The target is the beta-lactamase-inhibitor-like PepSY-like domain-containing protein from Arsenicibacter rosenii.

Target sequence: MPQFLEQFIEEDEVNNSEVERLNQANTAMLPASIEHLPKETIKFISQKNILADDIYTADEELTIVFYNHGKKHIVDFYPNGEIAFVIKDGNNFKTWDLNEETFYDTLINNVE

Starting nanobody, numbered sequentially along the chain: EVQLVESGGGLVQAGGSLRLSCVASGIRLSKYYVAWYRQPPGNERDWVATIDGSDTKYADSVKGRFTVSRDNAKNTLYLQMNSLEPEDTATYYCWDGLLEIWGQGTLVTVSS

Predicted complex (target, then binder):
């Protein structure tokens, strides 16, 4: 984990509704290799002034949904350590199968 | 190509059973907001059943007779239909509400 992100992890933001929604989503079901990535996703899109539209869990999977430039972005975190990333632009889809090693570069290169 | 494809429809006698399948290709079937709908001849498309993770919900008209389930390894949603009645005659559609896509439908005809 890059050290510049540790500073953000230690900051206490009392009214951050996205962090509270993420805490309610219960990320404890994810493996250690990716359990931190949902919060990193929220931090990443927050730096672009994007708020998550939905954060929820089902059967140990966690999903983050956000919109950017009118396109729907979906990040699914799975208990087996897999990550699915989708950008929907109308009826056109871009999809990626990610892991902890490819996650950051893919988001950086594909979220405008 | 991203699509949902239903199968398993056909002609069945009242009291019989059918199992419908919906296979997603080109994308993972969403864990949330996945449902079966049906459209009786000459009528509107009606909700049948929803699966959100492991939570299932059913329209009153099918409760106790139909069971929705999923197999993540096969990327497939199922609808087990038992004790079929002529009023169950319809084209059955799979819907992924997170991706906002419909399948093409599979026809079920229940004869008396």
């Amino acid at each position: 984990m890059p050290q510049f992100l540790e500073q953000f992890i230690e900051e206490d933001e009392v009214n951050n509704s996205e962090v509270e929604r993420l805490n309610q989503a219960n990320t404890a079901m994810l493996p250690a290799s990716i359990e931190h990535l949902p919060k990193e996703t929220i931090k990443f899109i927050s730096q672009k002034n994007i708020l998550a539209d939905d954060i929820y869990t089902a059967d140990e999977e966690l999903t983050i949904v956000f919109y950017n430039h009118g396109k729907k972005h979906i990040v699914d975190f799975y208990p087996n350590g897999e990550i699915a990333f989708v950008i929907k632009d109308g009826n056109n889809f871009k999809t990626w199968d990610l892991n902890e090693e490819t996650f950051y570069d893919t988001l950086i290169n594909n979220v405008e | 190509e991203v699509q949902l494809v239903e199968s398993g429809g056909g002609l069945v006698q009242a009291g019989g059973s059918l199992r419908l399948s919906c296979v997603a290709s080109g994308i993972r079937l969403s864990k949330y907001y996945v449902a079966w709908y049906r459209q009786p001849p000459g009528n509107e498309r009606d909700w049948v059943a929803t699966i959100d993770g492991s939570d299932t919900k059913y329209a009153d008209s099918v409760k106790g007779r139909f069971t929705v389930s999923r197999d993540n390894a096969k990327n497939t949603l199922y609808l087990q239909m038992n004790s079929l009645e002529p009023e169950d005659t319809a084209t059955y559609y799979c819907w992924d509400g997170l991706l906002e896509i419909w399948g093409q439908g599979t026809l079920v005809t229940v004869s008396s």

The structures and binding effects below are all computed predictions; none has been measured.

## Mutant 1: K31→G

Problem: I need a binder at least as good as the incumbent, the best design so far, which here is the starting nanobody. Does K31→G, in the binder's CDR1, clear that bar?

Solution: Yes, it is predicted to match it, and the incumbent stays as it is. K31 forms a salt bridge with the target's E61. Glycine has no side chain to do this, but its backbone hydrogen-bonds to E61, and binder N72 gains a hydrogen bond to target D59. These gains probably offset the lost charge pair.

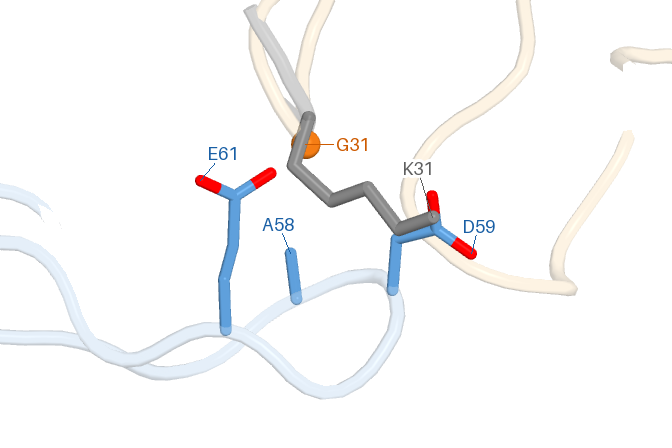
Close-up of K31→G near target residues A58, D59 and E61, with the old side chain gray, the new one orange and the target blue. These views use one predicted model apiece and draw its polar contacts as dashes; a bond that most other predictions lack is treated as absent in the text.

## Mutant 2: R28→K, Y33→F, L99→I

Problem: How does a mutant with R28→K and Y33→F in CDR1 and L99→I in CDR3 look for binding?

Solution: Poor; predicted binding deteriorates by a large margin, and the incumbent stays. In the incumbent, R28 lies against target Y78 and pairs with the acids E82 and D97, L99 sits on F93, and Y33 has only slight contact with Y56. The mutant's modelled pose is too uncertain to show which contacts survive. All three substitutions are conservative, and the result cannot be pinned on any one of them.

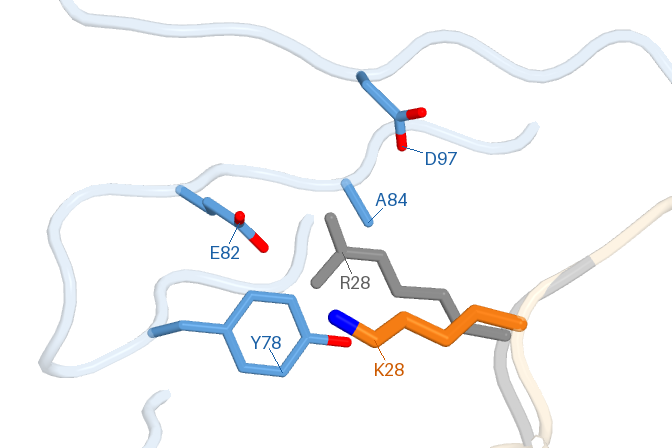
Close-up of R28→K near target residues Y78, E82, A84 and D97.

## Mutant 3: K31→S

Problem: Should I expect K31→S, in CDR1, to leave binding to the target intact, or change it?

Solution: Change it, for the better: the predicted gain is clear, and S31 is carried forward. The salt bridge from K31 to target E61 goes, but serine still touches E61 and hydrogen-bonds to it. The neighboring binder residue Y32 also gains contact with T63. A short polar side chain seems to suit this spot, since it keeps a side-chain link to E61 that glycine cannot offer.

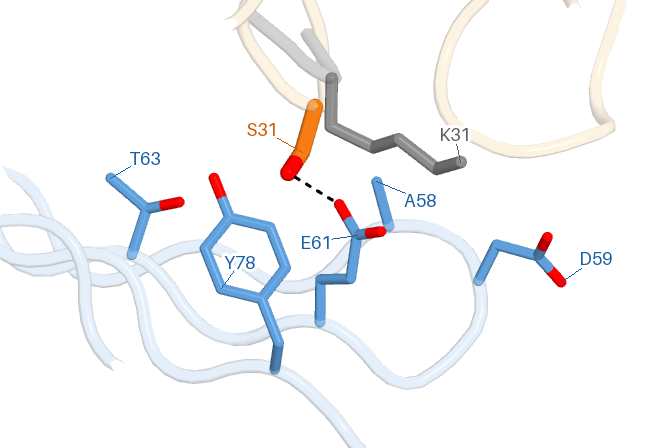
Close-up of K31→S near target residues A58, D59, E61, T63 and Y78.

## Mutant 4: R28→S

Problem: Would one anticipate the R28→S mutant, changed only at this CDR1 position, to bind the target less well than the incumbent?

Solution: Yes, the mutant is predicted to bind much less well, so R28 stays. In the incumbent, R28 rests on target Y78 and forms salt bridges with E82 and D97. Serine is short and uncharged, so it probably cannot replace either role. The mutant's pose is not modelled confidently, so its own contacts cannot be read. Still, this is a single substitution, and the predicted loss belongs to position 28 alone.

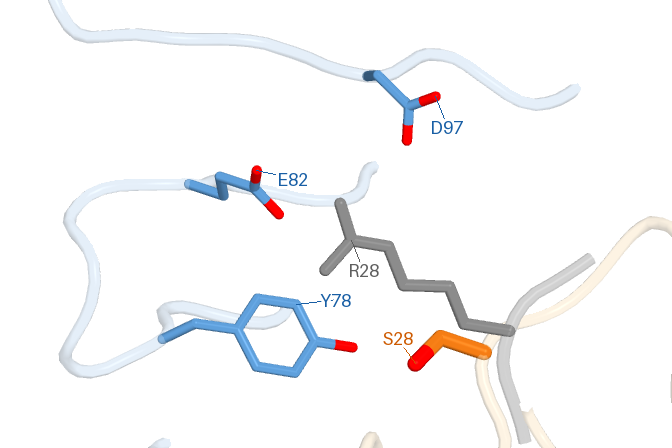
Close-up of R28→S, with the mutant laid onto the earlier design's pose, near target residues Y78, E82 and D97.

## Mutant 5: Y33→G, G97→K

Problem: Weaker or stronger: the binder with Y33→G in CDR1 and G97→K in CDR3?

Solution: Stronger, by a clear predicted margin, and both substitutions are carried forward. The contacts do not explain why. Position 33 has no steady contact with the target before or after. Position 97 comes only marginally close to target K72, whether it is glycine or lysine. With the two changes made together, neither can be given the credit.

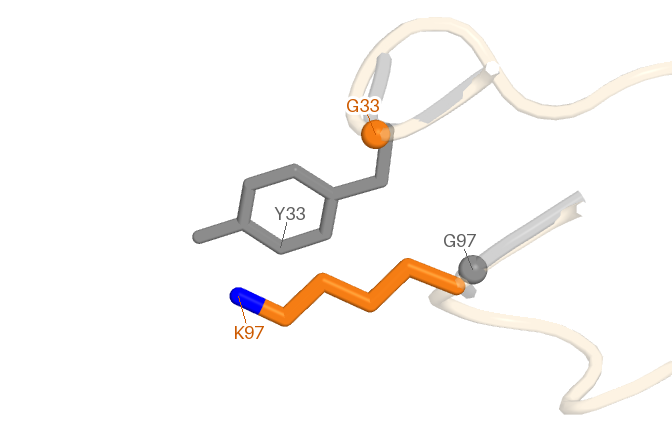
Close-up of Y33→G and G97→K, where no target residue is close enough to be drawn.

## Mutant 6: I27→L, I101→W

Problem: I only have budget for mutants that improve binding. Does I27→L in CDR1 with I101→W in CDR3 qualify?

Solution: It doesn't; predicted binding goes down clearly, and the incumbent stays. I27 sits against target V86, F93 and T95, whereas L27 only grazes T95. W101 keeps I101's contact with F93 and adds N91. Elsewhere, R28 loses its salt bridge with D97, and S54 its backbone hydrogen bond to D59. The new tryptophan contact probably does not repay these losses, though the two substitutions cannot be separated.

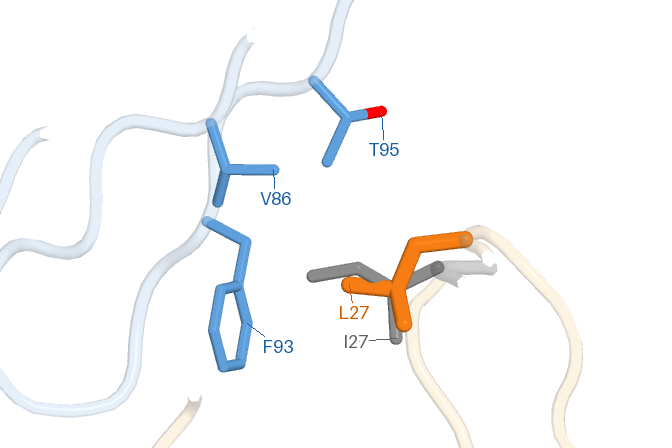
Close-up of I27→L near target residues V86, F93 and T95.

## Mutant 7: R28→Y, G53→S, L98→I

Problem: I need a binder at least as good as the incumbent. Does the mutant with R28→Y in CDR1, G53→S in CDR2 and L98→I in CDR3 clear that bar?

Solution: No, it is predicted to fall far short, and the incumbent stays. Y28 still lies on target Y78 but loses the salt bridges with E82 and D97. S53 gains contact with A58 and a hydrogen bond to the backbone of D59, while I98 keeps its backbone hydrogen bond to K72 and touches Y56 and I74. Binder Y32 loses its hydrogen bond to D54. The missing positive charge at 28 is a likely contributor, but the other changes may share the blame.

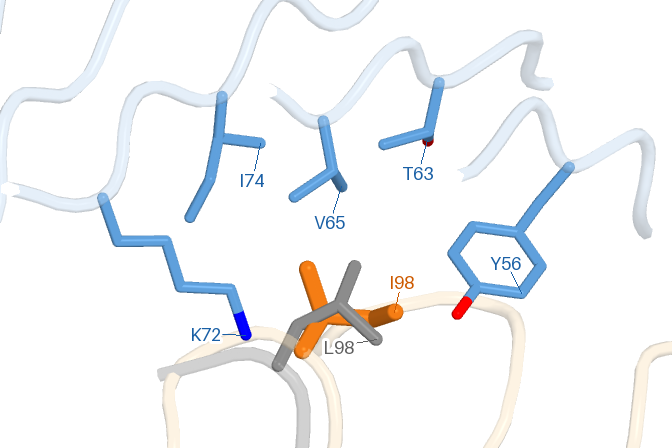
Close-up of L98→I near target residues Y56, T63, V65, K72 and I74.

## Mutant 8: I27→A, R28→V, Y32→T

Problem: How does I27→A, R28→V and Y32→T, all in CDR1, look for binding?

Solution: Poor; predicted binding deteriorates greatly, and the incumbent stays. A27 has no steady hold on the target, where I27 met V86, F93 and T95. V28 only brushes Y78 and cannot pair with E82 or D97. T32 keeps contact with Y56 but loses T63 and the hydrogen bond to D54. Three larger side chains become smaller ones, which probably strips contact from the whole loop; no single change can be blamed.

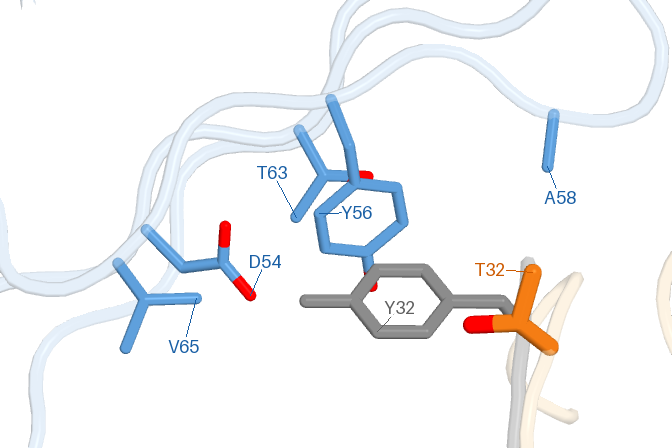
Close-up of Y32→T near target residues D54, Y56, A58, T63 and V65.

## Mutant 9: V34→Q, D52→E, T56→I

Problem: Should I expect V34→Q in CDR1, with D52→E and T56→I in CDR2, to leave binding to the target intact, or change it?

Solution: Change it, for the better: the predicted gain is clear, and all three substitutions are carried forward. Positions 34 and 56 have no steady target contact before or after, and E52 makes only slight contact with Y56. The visible gain is at binder S31, which now hydrogen-bonds to target D59 and touches A58. Against that, I27 loses F93 and T95. The contacts do not say which substitution matters.

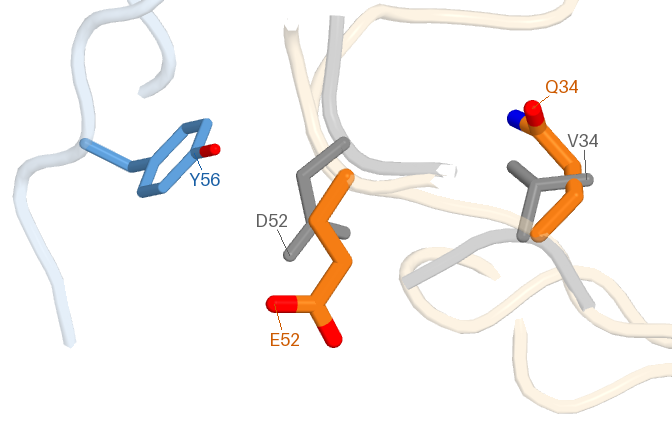
Close-up of V34→Q and D52→E near target residue Y56.

## Mutant 10: G53→F, S54→V

Problem: Would one anticipate the mutant with G53→F and S54→V, both in CDR2, to bind the target less well than the incumbent?

Solution: Yes, predicted binding is far poorer, and the incumbent stays. F53 settles against target A58, but V54 has no steady contact where S54 had a slight one with D59. In CDR1, S31 loses its hydrogen bond to E61 and Y32 loses T63. Phenylalanine is far bulkier than glycine, so crowding may disturb the neighboring loop, though the pair of changes leaves this open.

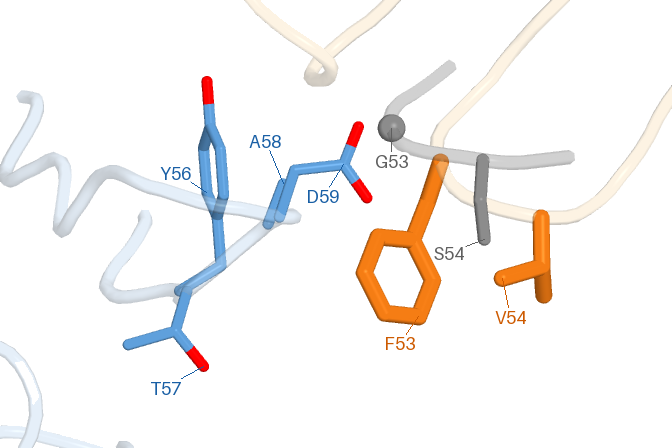
Close-up of G53→F and S54→V near target residues Y56, T57, A58 and D59.

## Mutant 11: Y32→R, I101→S

Problem: Weaker or stronger: the binder with Y32→R in CDR1 and I101→S in CDR3?

Solution: Weaker, by a large predicted margin, so the incumbent stays. Y32 hydrogen-bonds to target D54 and nestles among Y56, T63 and V65; R32 has only slight contact with Y56 and T63. S101 likewise makes only faint contact with F93, which I101 rests against firmly. S31 also loses its hydrogen bond to D59. Swapping an aromatic and a greasy side chain for polar ones probably costs nonpolar contact at both sites, in shares that cannot be divided.

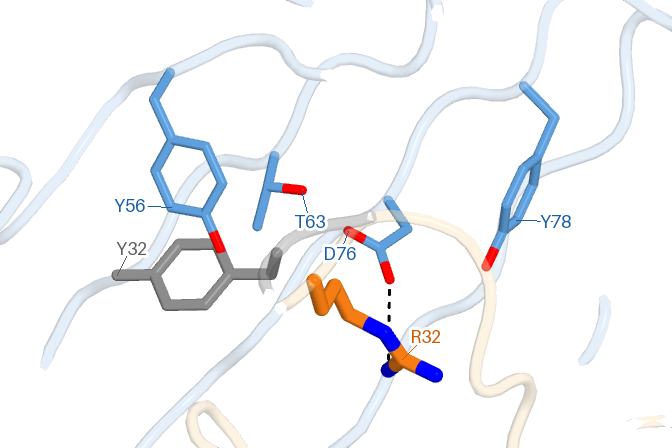
Close-up of Y32→R, with the old binder laid onto the new pose, near target residues Y56, T63, D76 and Y78.

## Mutant 12: G26→S, R28→Y, E100→Q

Problem: I only have budget for mutants that improve binding. Does G26→S and R28→Y in CDR1 with E100→Q in CDR3 qualify?

Solution: It doesn't; predicted binding goes down sharply, and the incumbent stays. Y28 keeps its place on target Y78 but replaces the salt bridge to E82 with a hydrogen bond. Q100 loses the salt bridge to K72. Position 26 makes the same faint contact with T95 either way. Losing two charge pairs at once is the likeliest cause, though their shares are unknown.

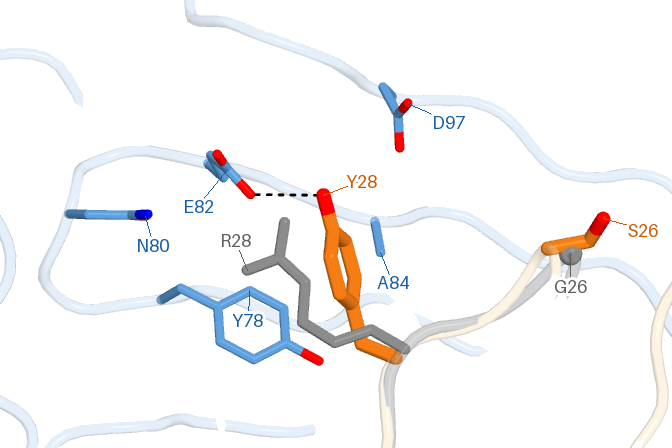
Close-up of G26→S and R28→Y near target residues Y78, N80, E82, A84 and D97.

## Mutant 13: S30→K, Y32→W

Problem: I need a binder at least as good as the incumbent. Does the mutant with S30→K and Y32→W, both in CDR1, clear that bar?

Solution: No, it is predicted to fall far short, and the incumbent stays. K30 gains a salt bridge with target D76 and a hydrogen bond to Y78. W32, however, keeps only Y56, losing D54, T63 and V65. Backbone hydrogen bonds from S31 to E61 and from L99 to K88 also vanish. Tryptophan is larger than tyrosine and lacks its hydroxyl, which may explain the poor fit; K30's new contacts evidently do not compensate.

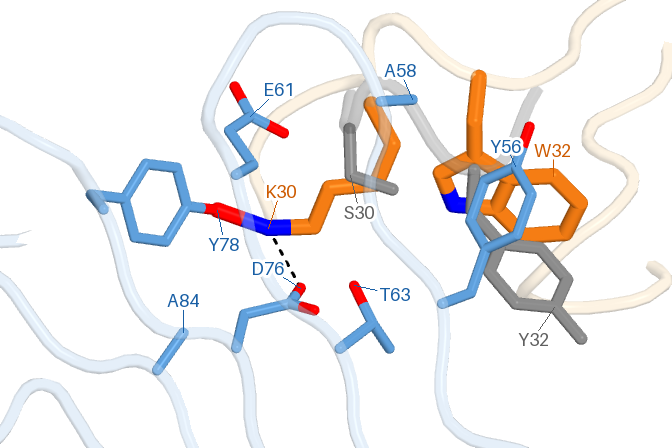
Close-up of S30→K and Y32→W near target residues Y56, A58, E61, T63, D76, Y78 and A84.

## Mutant 14: I27→L, L98→F

Problem: How does I27→L in CDR1 with L98→F in CDR3 look for binding?

Solution: Poor; predicted binding deteriorates greatly, and the incumbent stays. F98 keeps the backbone hydrogen bond to target K72 and contact with I74, but loses T63. L27 adds only faint contact with V86 and T95, where the incumbent's I27 has nothing steady. S31 gives up its hold on D59, and Y32 its contact with T63. The bulkier phenylalanine may push neighbors out of place, but the pairing prevents a firm verdict.

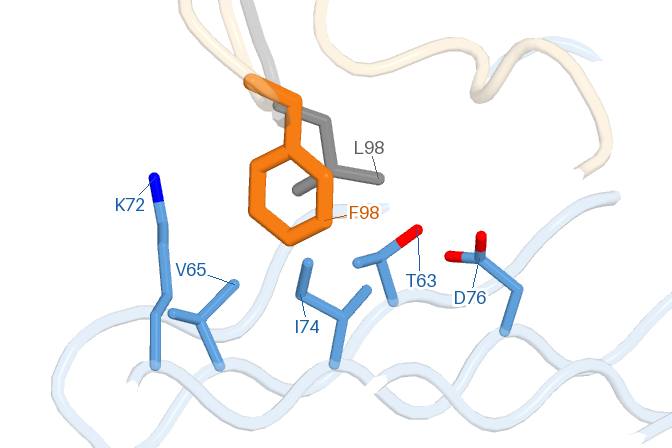
Close-up of L98→F near target residues T63, V65, K72, I74 and D76.

## Mutant 15: I27→V, L99→P

Problem: Should I expect I27→V in CDR1 with L99→P in CDR3 to leave binding to the target intact, or change it?

Solution: Change it, for the worse, and by a large predicted margin; the incumbent stays. P99 itself keeps L99's contact with target F93 and its backbone hydrogen bond to K88. The disruption shows next door, where L98 loses T63 and its backbone hydrogen bond to K72. Proline's rigidity may reshape the loop there. V27 makes only slight contact with V86 and T95, and its share is unresolved.

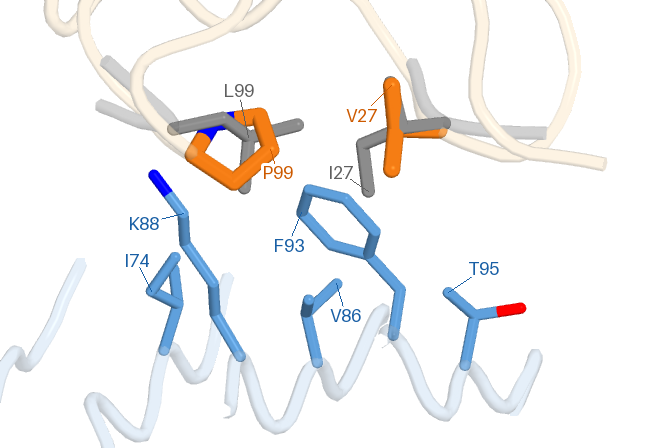
Close-up of I27→V and L99→P near target residues I74, V86, K88, F93 and T95.

## Mutant 16: E52→I, E100→G

Problem: Would one anticipate the mutant with E52→I in CDR2 and E100→G in CDR3 to bind the target less well than the incumbent?

Solution: Yes, a large drop in binding is predicted, and the incumbent stays. I52 gains fuller contact with target Y56. G100 has no side chain, so the salt bridge to K72 disappears, and neighboring I101 comes off F93. The loss of charge at 100 probably outweighs the gain at 52, although the two were not tested apart.

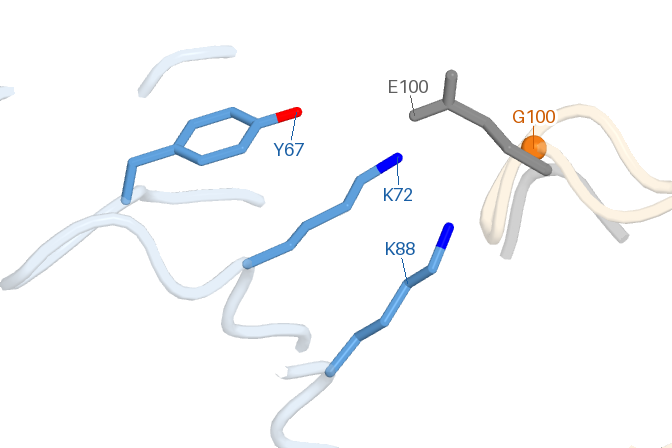
Close-up of E100→G near target residues Y67, K72 and K88.

## Mutant 17: S31→G, Q34→M, E52→D

Problem: Weaker or stronger: the binder with S31→G and Q34→M in CDR1 and E52→D in CDR2?

Solution: Weaker, by a large predicted margin, and the incumbent stays. S31 hydrogen-bonds to target D59 and E61 and touches A58; G31 keeps only a backbone hydrogen bond to E61. D52 gains a hydrogen bond to Y56, and position 34 still has no steady contact. In CDR3, L99 loses both K88 and F93. The missing serine side chain probably contributes, but three changes came together.

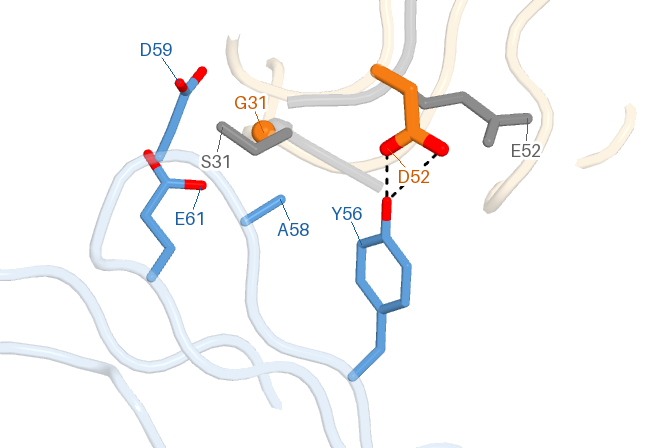
Close-up of S31→G and E52→D near target residues Y56, A58, D59 and E61.

## Mutant 18: E100→R

Problem: I only have budget for mutants that improve binding. Does E100→R, a lone change in CDR3, qualify?

Solution: It doesn't; predicted binding goes down clearly, and E100 stays. E100 forms a salt bridge with target K72. Arginine puts a positive charge close to that lysine, so attraction probably turns into repulsion. As nothing else changes, the predicted loss belongs to this position.

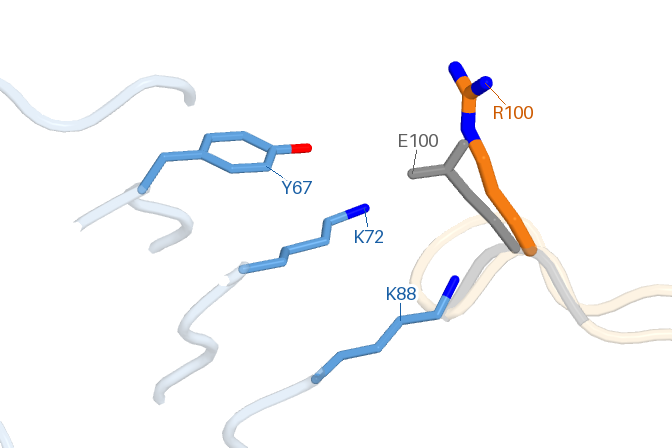
Close-up of E100→R near target residues Y67, K72 and K88.

## Mutant 19: S31→R, Y32→H, E100→F

Problem: I need a binder at least as good as the incumbent. Does the mutant with S31→R and Y32→H in CDR1 and E100→F in CDR3 clear that bar?

Solution: No, it is predicted to fall far short, and the incumbent stays. At stake are S31's hydrogen bonds to target D59 and E61, Y32's contacts around D54 and Y56, and E100's salt bridge with K72. F100 carries no charge to keep that last one. The mutant's pose is too uncertain to show what replaces the rest, or which change costs most.

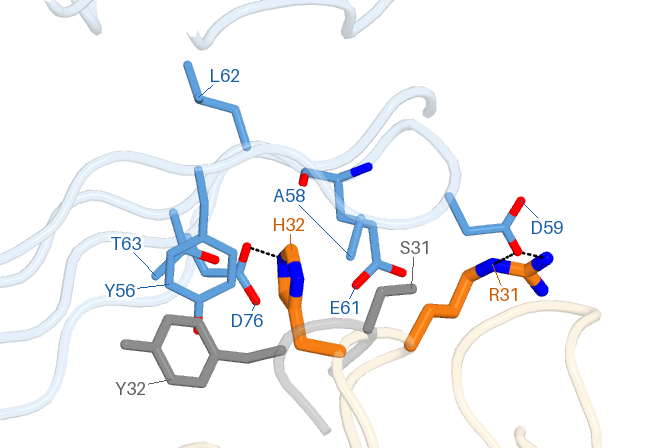
Close-up of S31→R and Y32→H near target residues Y56, A58, D59, E61, L62, T63 and D76.

## What this target wants from a binder

The overall best is the design from mutant 9, which combines S31, G33, Q34, E52, I56 and K97 and is predicted to bind far better than the start.

Final sequence: EVQLVESGGGLVQAGGSLRLSCVASGIRLSSYGQAWYRQPPGNERDWVATIEGSDIKYADSVKGRFTVSRDNAKNTLYLQMNSLEPEDTATYYCWDKLLEIWGQGTLVTVSS

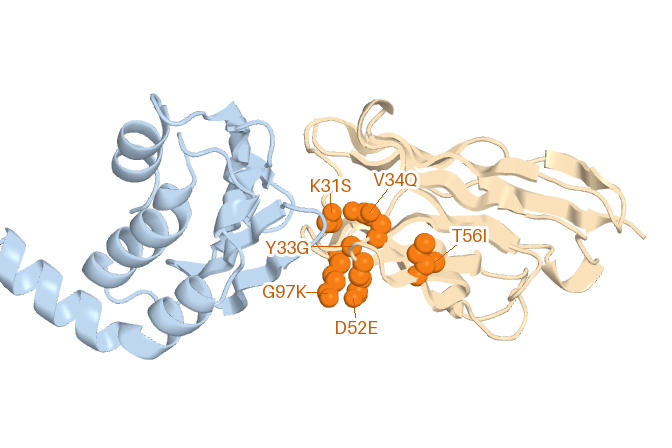
The whole final complex, target pale blue and binder pale orange, with side chains that differ from the start shown as orange spheres.

The predictions favor opposite charges at two binder positions. Position 28 wants a long, positive arginine against target Y78 and E82; serine alone is costly there. Position 100 wants a negative side chain facing K72; arginine alone is harmful.

Position 31 favors small, polar serine, which reaches D59 and E61. It outranks lysine, while glycine merely equals lysine.

Position 32 appears to want tyrosine, amid D54, Y56, T63 and V65. Threonine, arginine, tryptophan and histidine all accompany large predicted losses, but always alongside other changes.

In CDR3, leucines 98 and 99 and isoleucine 101 offer greasy contact with T63, I74 and F93. Keeping them looks prudent, though no replacement was tested alone. The same doubt covers bulk at position 53.

Finally, substitutions at 33, 34, 52, 56 and 97 accompany predicted gains with little direct contact, so a contact list alone is an incomplete guide.